The target was chorismate mutase from Clostridia: MRGIRGAISVEKNTRTAILENTSLLLKEMIANNKLSENDIISIFFTATDDLDEVYPAVAARQLGFADIPLLCYQEMKVKDSLEKCIRVLMFVDFDCALQEVKHVYLKKAKKLRPDLLNQENRLDKER

The starting binder was a nanobody, numbered sequentially along its chain: EVQLVESGGGVVQPGGSLRLSCVASRIIIRNSSMAWYRQTPGNQRDWLATIWRSGFTVYADSVKGRFTVSRDNAKNTVYLQMNSLRPEDTALYYCRDNTRSYWGQGTLVTVSS

Co-folded model of the target and the binder:
């Protein structure tokens, strides 16, 4: 069993923006890790307290993830931390002995993993 | 035995379209996650798209917006609609049942002038 981490920032606290950004993040996590629905054990969401118009898990239900356990949390409030941020933790059970899990940080949330930003800059430069 | 049989490959000019089919026998794919891969000589198989049993689809960046995966559970078939084909899309295309880990034999797509 492995954990896949993801995060994305949301431009404004609206139902539409929360659901669109959560859907984008989930799709990227699934695509980058080539996940089938049977691979996913559970999905946990956090949202900062400035995102309160809808549960991020609603986006997962709208994508058809009805059989996957979902739970939403409020993210712990920390001074000077990233605002309007949705985080995802996917627990997966697939044959990952042959490949690394790929964590996904989008938009302003890329600042949370500067090591991934350095890898992206190197790949972009080499392409 | 369980078989996944791809068809619809062929020779097409750049910018053209093809529709691949993958027909399953001895299994019912309604309850499976199905995927398309492609392979060029000397390289590993590249994942292209997955369709979940729920109908959720996800694509590799290289084909997003050009390829569409779909399924017809009544015909026990998965499709790959390929549009705006490029010479780089030339490959042997495989269907896979990701839930049961079965592979098809492949169908060849050649994109050339």
């Amino acid at each position: 069993m492995r954990g896949i981490r993801g995060a994305i920032s949301v431009e404004k606290n609206t139902r539409t923006a929360i659901l669109e950004n959560t859907s984008l993040l989930l799709k990227e996590m699934i695509a980058n890790n080539k996940l089938s629905e049977n691979d996913i054990i559970s999905i946990f969401f956090t949202a900062t307290d400035d995102l309160d118009e809808v549960y991020p898990a609603v986006a997962a239900r709208q994508l058809g993830f009805a059989d996957i356990p979902l739970l939403c949390y409020q993210e712990m409030k920390v001074k000077d931390s990233l605002e309007k941020c949705i985080r995802v933790l996917m627990f997966v059970d697939f044959d990952c002995a042959l490949q690394e899990v790929k964590h996904v940080y989008l938009k302003k949330a890329k600042k949370l993993r500067p090591d991934l930003l350095n890898q992206e800059n190197r790949l972009d430069k080499e392409r | 035995e369980v078989q996944l049989v791809e068809s619809g490959g062929g020779v097409v000019q750049p910018g053209g379209s093809l529709r691949l089919s993958c027909v399953a026998s001895r299994i019912i794919i309604r309850n499976s996650s199905m995927a398309w891969y492609r392979q060029t000589p000397g390289n590993q198989r590249d994942w292209l798209a997955t369709i979940w049993r729920s109908g959720f689809t996800v694509y590799a960046d290289s084909v997003k917006g050009r390829f569409t995966v779909s399924r017809d559970n009544a015909k026990n078939t998965v499709y790959l609609q390929m549009n705006s084909l490029r010479p780089e899309d030339t490959a042997l295309y495989y269907c896979r049942d990701n839930t049961r880990s079965y592979w098809g034999q492949g169908t060849l797509v050649t994109v050339s002038s």

All structures and binding effects were predicted from computer models, and none was measured.

The first trial made the swaps F56L/R100E in the starting binder, the initial template. In CDR2, F56 lay against target K27, I30, L63 and F65, while R100 in CDR3 had no lasting contact. In the model, the pair appeared to leave binding about the same, and the template stayed. L56 reached only target K27, binder W52 lost target I68, and binder R53 lost its salt bridge to target D67. The contacts did not explain why these losses cost so little.

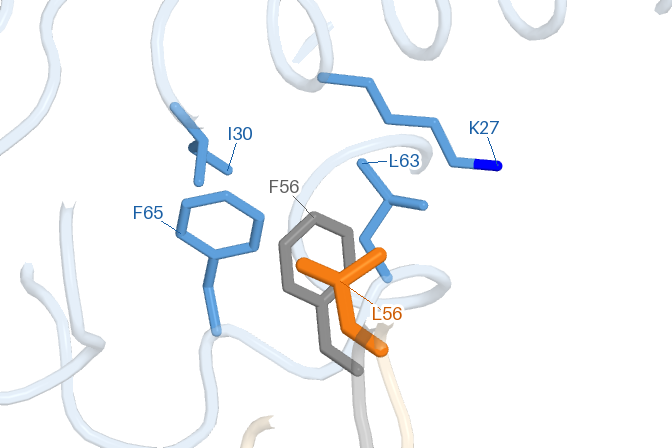
F56L is shown with the old side chain in gray, the new one in orange, and target K27, I30, L63 and F65 in blue. Throughout, dashed lines are the polar contacts of just the one model drawn; the text goes by what most predictions agree on, which may be fewer bonds.

The second trial, V58T, changed a CDR2 valine resting on I30 and A31 of a target helix. Compared with the template, it produced far looser predicted binding. The variant could not be placed reliably on the target. Threonine is nearly the shape of valine, so the likely cost was putting a hydroxyl against a nonpolar surface.

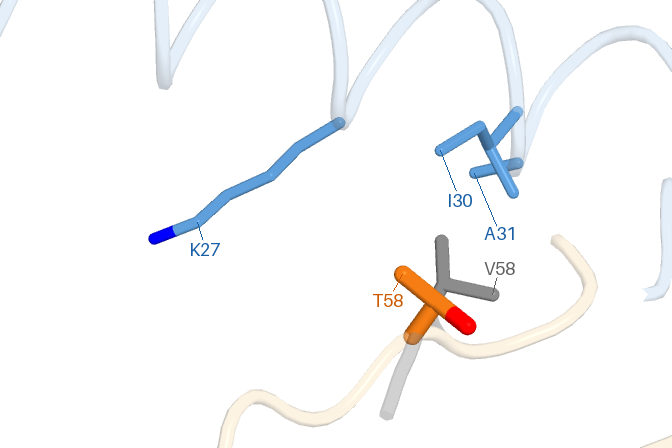
V58T is shown with target K27, I30 and A31.

Next came S33Y in CDR1, where serine touched and hydrogen-bonded to target S36. The computed result was much weaker binding. No dependable complex emerged, probably because an aromatic ring could not fit so close to the target loop.

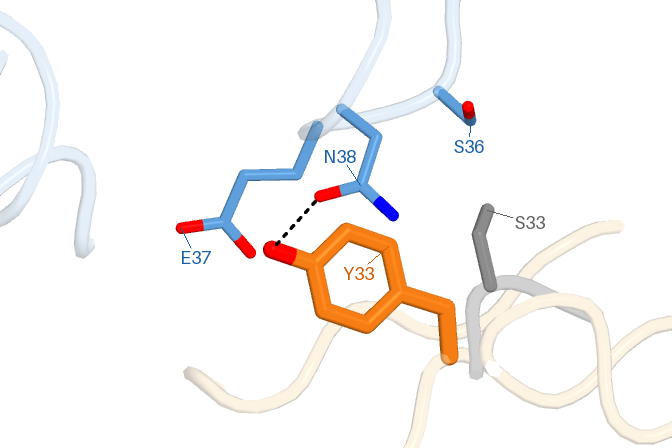
S33Y is shown with target S36, E37 and N38.

The fourth trial combined S33Y/R53K/V58L. S33 met target S36, V58 met target I30 and A31, and R53 in CDR2 formed salt bridges with target E37 and D67. The model expected binding to fall sharply. It found no convincing arrangement, and since S33Y alone had done the same, little could be learned about the other swaps.

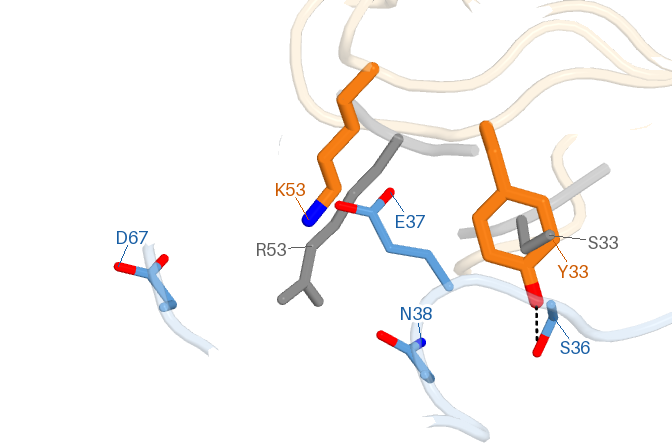
R53K and S33Y are shown with target S36, E37, N38 and D67.

R53Y/S54G/F56L replaced the salt-bridging arginine, a serine that grazed target E37, L63 and G64, and the phenylalanine on the target's hydrophobic patch. This variant was dropped, being predicted to bind worse. Y53 and G54 both made backbone hydrogen bonds to target E37, and L56 kept the phenylalanine's partners. However, the arginine's salt bridges disappeared, along with the S33 bond to target S36 and the W52 contact with target I68. Together these losses may have outweighed the added bond.

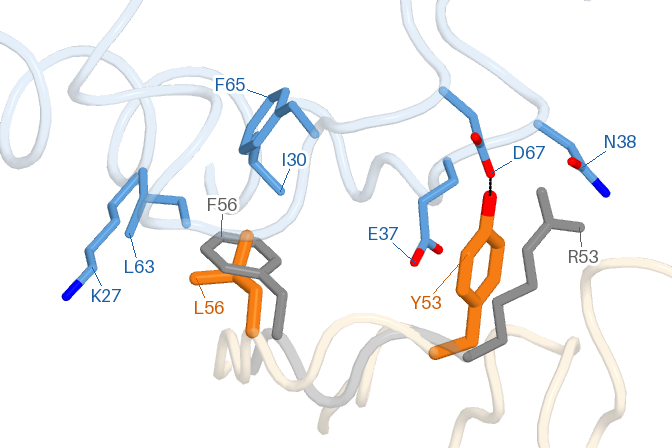
F56L and R53Y are shown with target K27, I30, E37, L63, F65 and D67.

The sixth trial, F56V, changed only the ring covering target K27, I30, L63 and F65. In the model, it appeared to leave the nanobody far worse at binding. No reliable placement was found. Valine, shorter than leucine and branched next to the backbone, may have been unable to reach the patch.

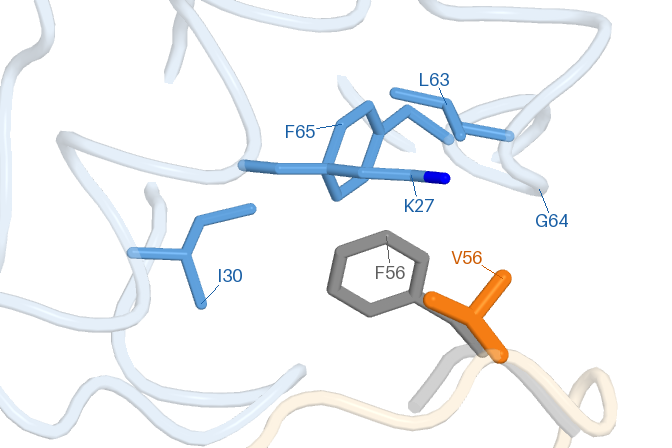
F56V is shown with target K27, I30, L63, G64 and F65.

R53G removed the side chain that lay along target E37 and paired with both it and D67. Against the template, it produced tighter predicted binding and was carried forward. G53 kept the backbone hydrogen bond to target E37, and binder V58 gained contact with target K27. The salt bridges were apparently dispensable, perhaps because exposed ion pairs often barely repay the cost of ordering a long side chain and displacing water.

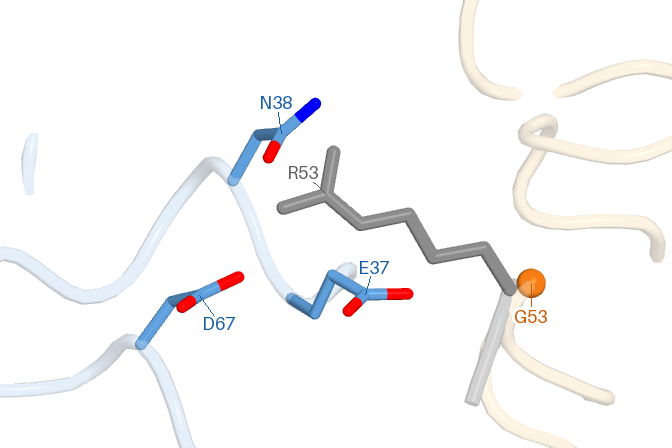
R53G is shown with target E37, N38 and D67.

The eighth trial, N98D, altered a CDR3 residue that only brushed target S36. Binding was computed to be weaker. D98 was just as peripheral, but S33 and G53 lost their hydrogen bonds to target S36 and E37, and W52 lost its packing against target L35. A negative charge may have been unwelcome near this acidic stretch.

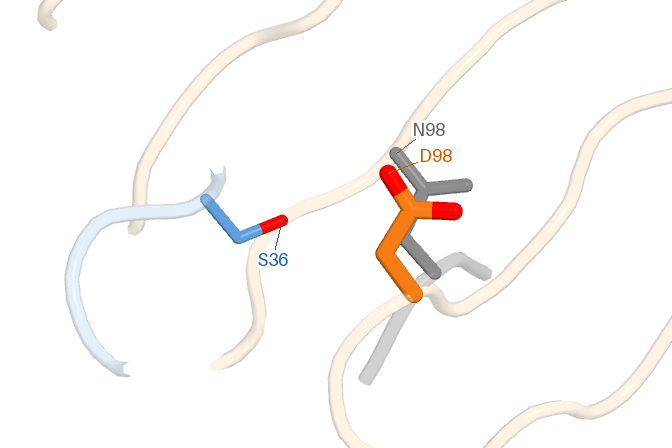
N98D is shown with target S36.

T50V/G53R/Y59F followed in CDR2. T50 had no lasting contact, G53 bonded through its backbone to target E37, and Y59 skimmed target A31. The model expected binding to rise, and this variant became the template. R53 regained its salt bridges, while V50 and F59 made only glancing contacts. Binder S33 moved its hydrogen bond from target S36 to the E37 backbone, and S54 touched target G64 and bonded to its backbone. Since arginine merely restored the starting residue, the advance over the start pointed to T50V, Y59F or both, possibly through a better-seated loop.

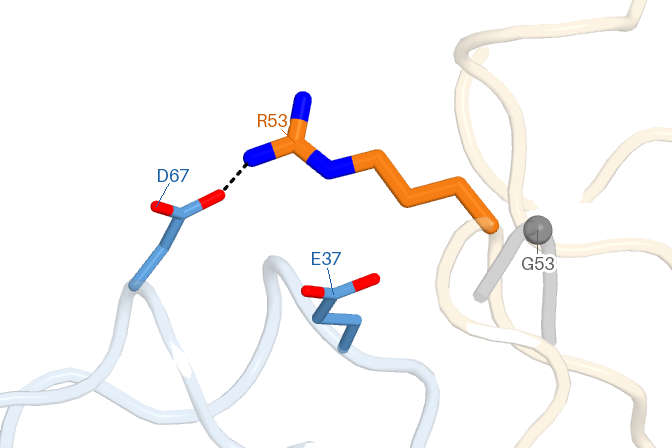
G53R is shown with target E37 and D67.

The tenth trial was S33T/F56L. S33 sat against target S36 and bonded to the E37 backbone, while F56 still covered the hydrophobic patch. The variant was kept as the new template, with better predicted binding. T33 preserved the serine's contacts, L56 touched only target L63, and S54 lost its bond to target G64. The contacts did not explain the gain, and neither swap was tested alone.

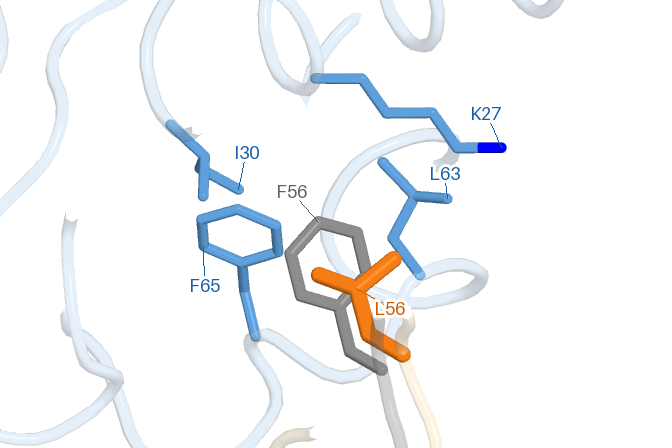
F56L is shown with target K27, I30, L63 and F65.

N98D was then tried on this template, where N98 hydrogen-bonded to target S36. In the model, it appeared to leave the nanobody worse at binding. D98 kept that bond and pressed against S36, while binder T33 exchanged its bond to the target E37 backbone for another to the same residue. A second loss with the same swap suggested that the charge itself was the problem.

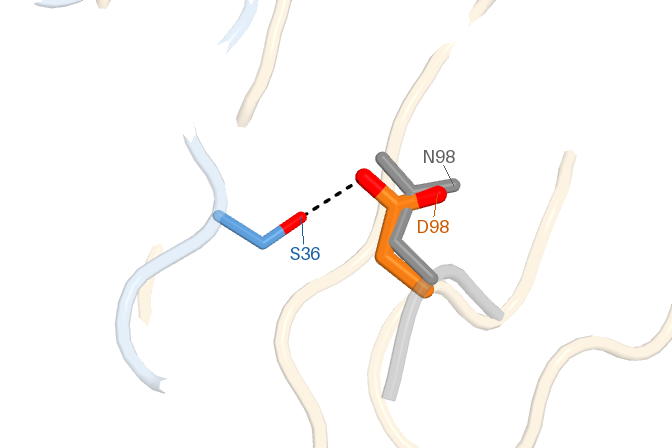
N98D is shown beside target S36.

The twelfth trial was W52F/S54A/L56A. W52 lay among target I30, S36, E37, I40 and F65 and hydrogen-bonded to the L35 backbone, while S54 and L56 touched target G64 and L63, respectively. Relative to the template, the swaps produced far looser predicted binding. No credible complex was obtained. Phenylalanine lacks tryptophan's breadth and ring NH, a plausible cause, although the two alanines could also have contributed.

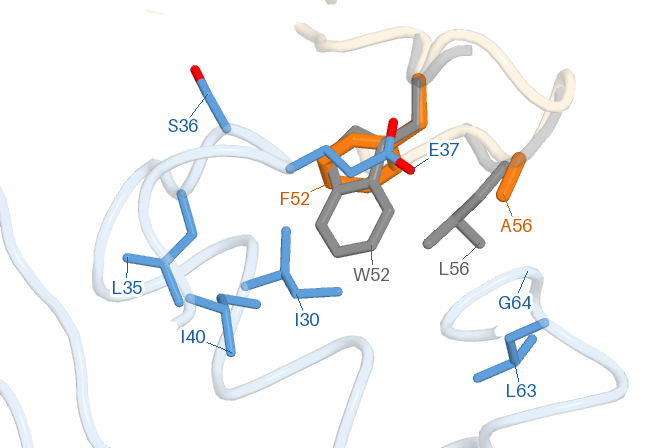
W52F and L56A are laid onto the template's pose, with target I30, L35, S36, E37, I40, L63 and G64.

S32R changed a CDR1 serine with no persistent target contact. The computed effect was weaker binding. R32 found no partner either, and binder T99 lost a hydrogen bond to target N38. The effect was presumably indirect, perhaps a shift in the neighboring loops.

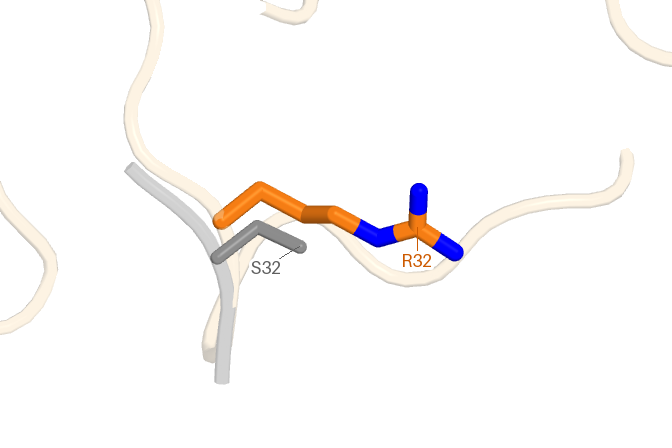
S32R is shown with no target residue near enough to draw.

In R53P/F59E, proline replaced the arginine paired with target E37 and D67, and glutamate replaced a ring that skimmed target A31. The model expected binding to hold, and the template stayed. P53 still touched target E37 but lacked the salt bridges and backbone hydrogen bond, while L56 gained target F65. The extra packing may have offset those losses.

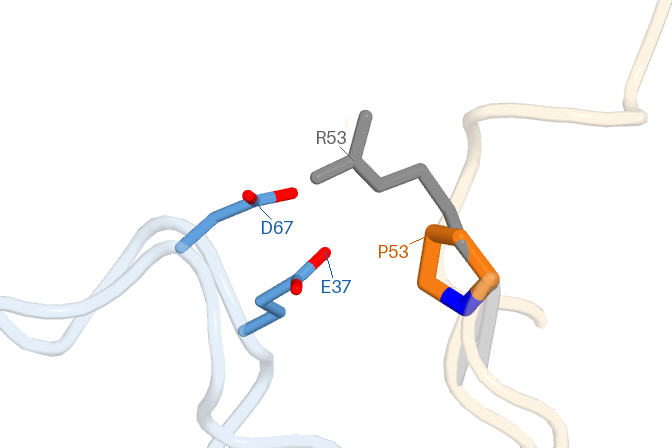
R53P is shown with target E37 and D67.

The fifteenth trial, V58Y, returned to the valine on target I30 and A31. The variant was discarded, with far worse predicted binding. Its position on the target was uncertain. A site so close to the helix probably had no room for tyrosine.

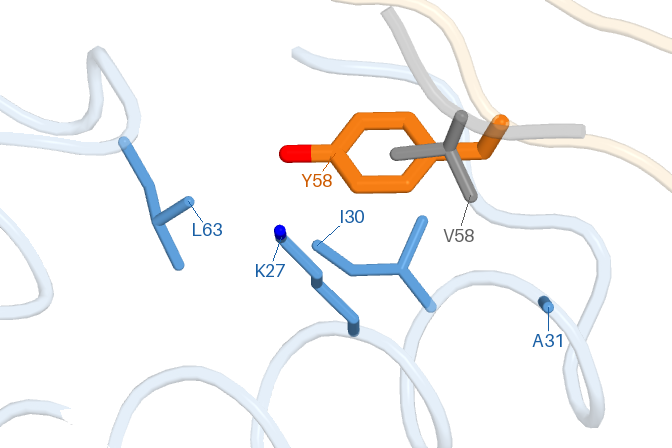
V58Y is shown with target K27, I30, A31 and L63.

T33E/N98L changed two neighbors of target S36: T33 lay against it while bonding to the E37 backbone, and N98 hydrogen-bonded to it. In the model, the pair appeared to weaken binding. E33 added a bond to target S36 but brought its charge close to E37, and L98 made no stable contact. Binder W52, R53 and T99 lost their links to target L35, D67 and N38, respectively. Both repulsion and the lost polar contacts probably mattered.

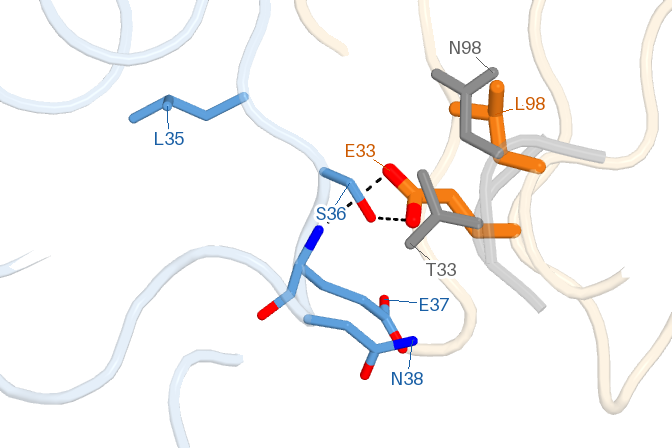
T33E and N98L are shown with target L35, S36, E37 and N38.

The seventeenth trial was R53H/V58L/T99I. R53 engaged target E37 and D67, V58 rested on target I30 and A31, and T99 hydrogen-bonded to target N38. Compared with the template, the swaps produced much looser modelled binding. No trustworthy arrangement emerged. V58L was a suspect, since every variant at that position had fared badly, but it was not isolated, and isoleucine also removed the T99 hydroxyl.

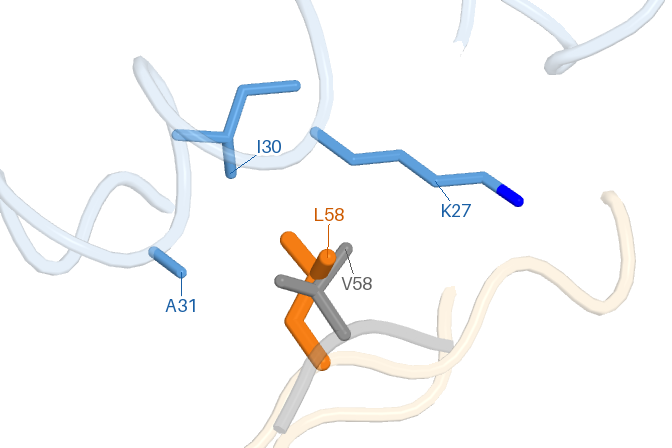
V58L is shown with target K27, I30 and A31.

R53Y/L56R replaced the same arginine and the leucine touching target L63. Computed binding was far weaker. The model could not settle on a complex. A charge on the hydrophobic patch was a likely cost, although Y53 had also appeared in an earlier weakened variant.

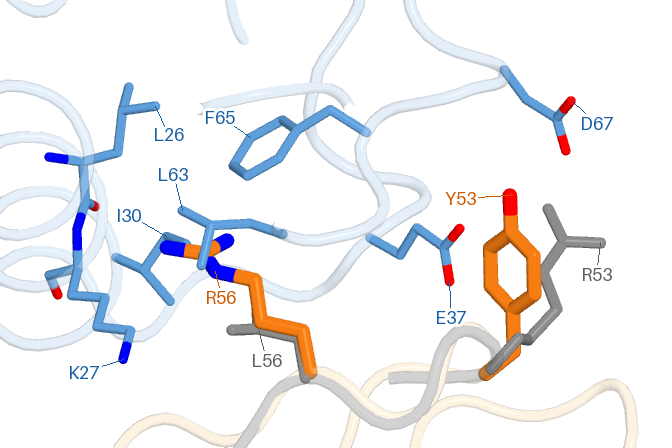
R53Y and L56R are laid onto the template's pose, with target L26, K27, I30, E37, L63, F65 and D67.

The nineteenth trial, T99D, changed the CDR3 threonine bonded to target N38. The model expected binding to stay about level, and the swap was not adopted. D99 kept the hydrogen bond, although R53 lost its salt bridge to target D67. Either polar side chain seemed able to partner the target's amide.

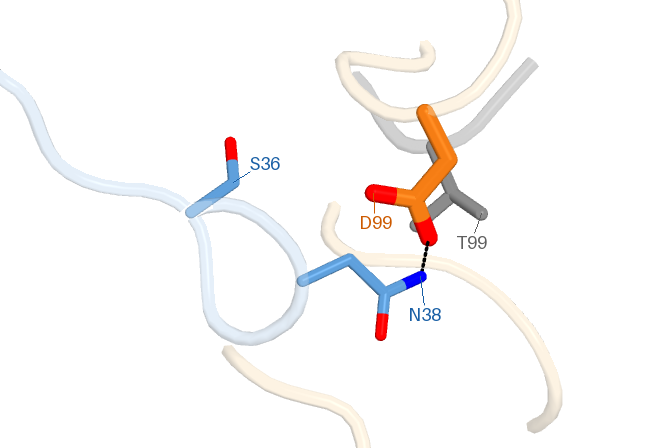
T99D is shown with target S36 and N38.

The best design was the template from the tenth trial, which carried S33T/T50V/F56L/Y59F and was predicted to bind far better than the start, with moderate confidence in its interface: EVQLVESGGGVVQPGGSLRLSCVASRIIIRNSTMAWYRQTPGNQRDWLAVIWRSGLTVFADSVKGRFTVSRDNAKNTVYLQMNSLRPEDTALYYCRDNTRSYWGQGTLVTVSS

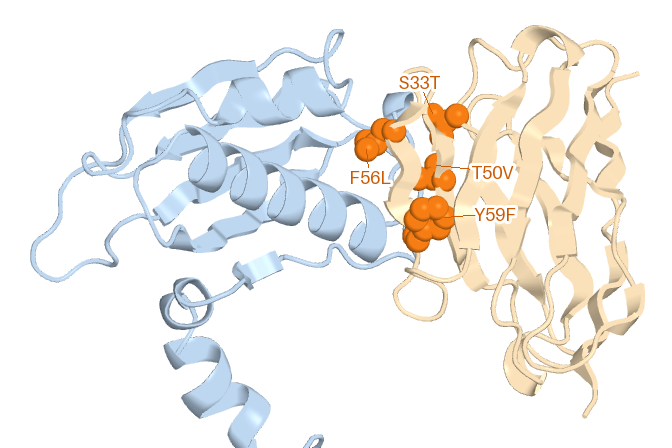
The final complex is shown with the target in pale blue, the binder in pale orange, and side chains that differ from the start as orange spheres.

The predictions favored a binder with a nonpolar CDR2 face against target I30, A31, I40, L63 and F65. That meant tryptophan at binder position 52, leucine or phenylalanine at 56, and valine at 58. Alongside target S36, E37 and N38, they favored compact polar side chains: threonine or serine at binder position 33, neutral asparagine at 98, and threonine or aspartate at 99. Binder V50 and F59 were favored as a pair despite little direct contact, and position 53 accepted arginine or glycine without requiring a salt bridge. Framework W47, against target A31 and K34, and framework K64, paired with target E28, were never varied.

The predictions argued against a polar or bulky residue at binder position 58, valine at 56, tyrosine at 33, arginine at 32 and aspartate at 98. On the weaker evidence of combined swaps, they also discouraged shrinking W52, placing alanine or arginine at 56, and setting a glutamate at 33 beside target E37.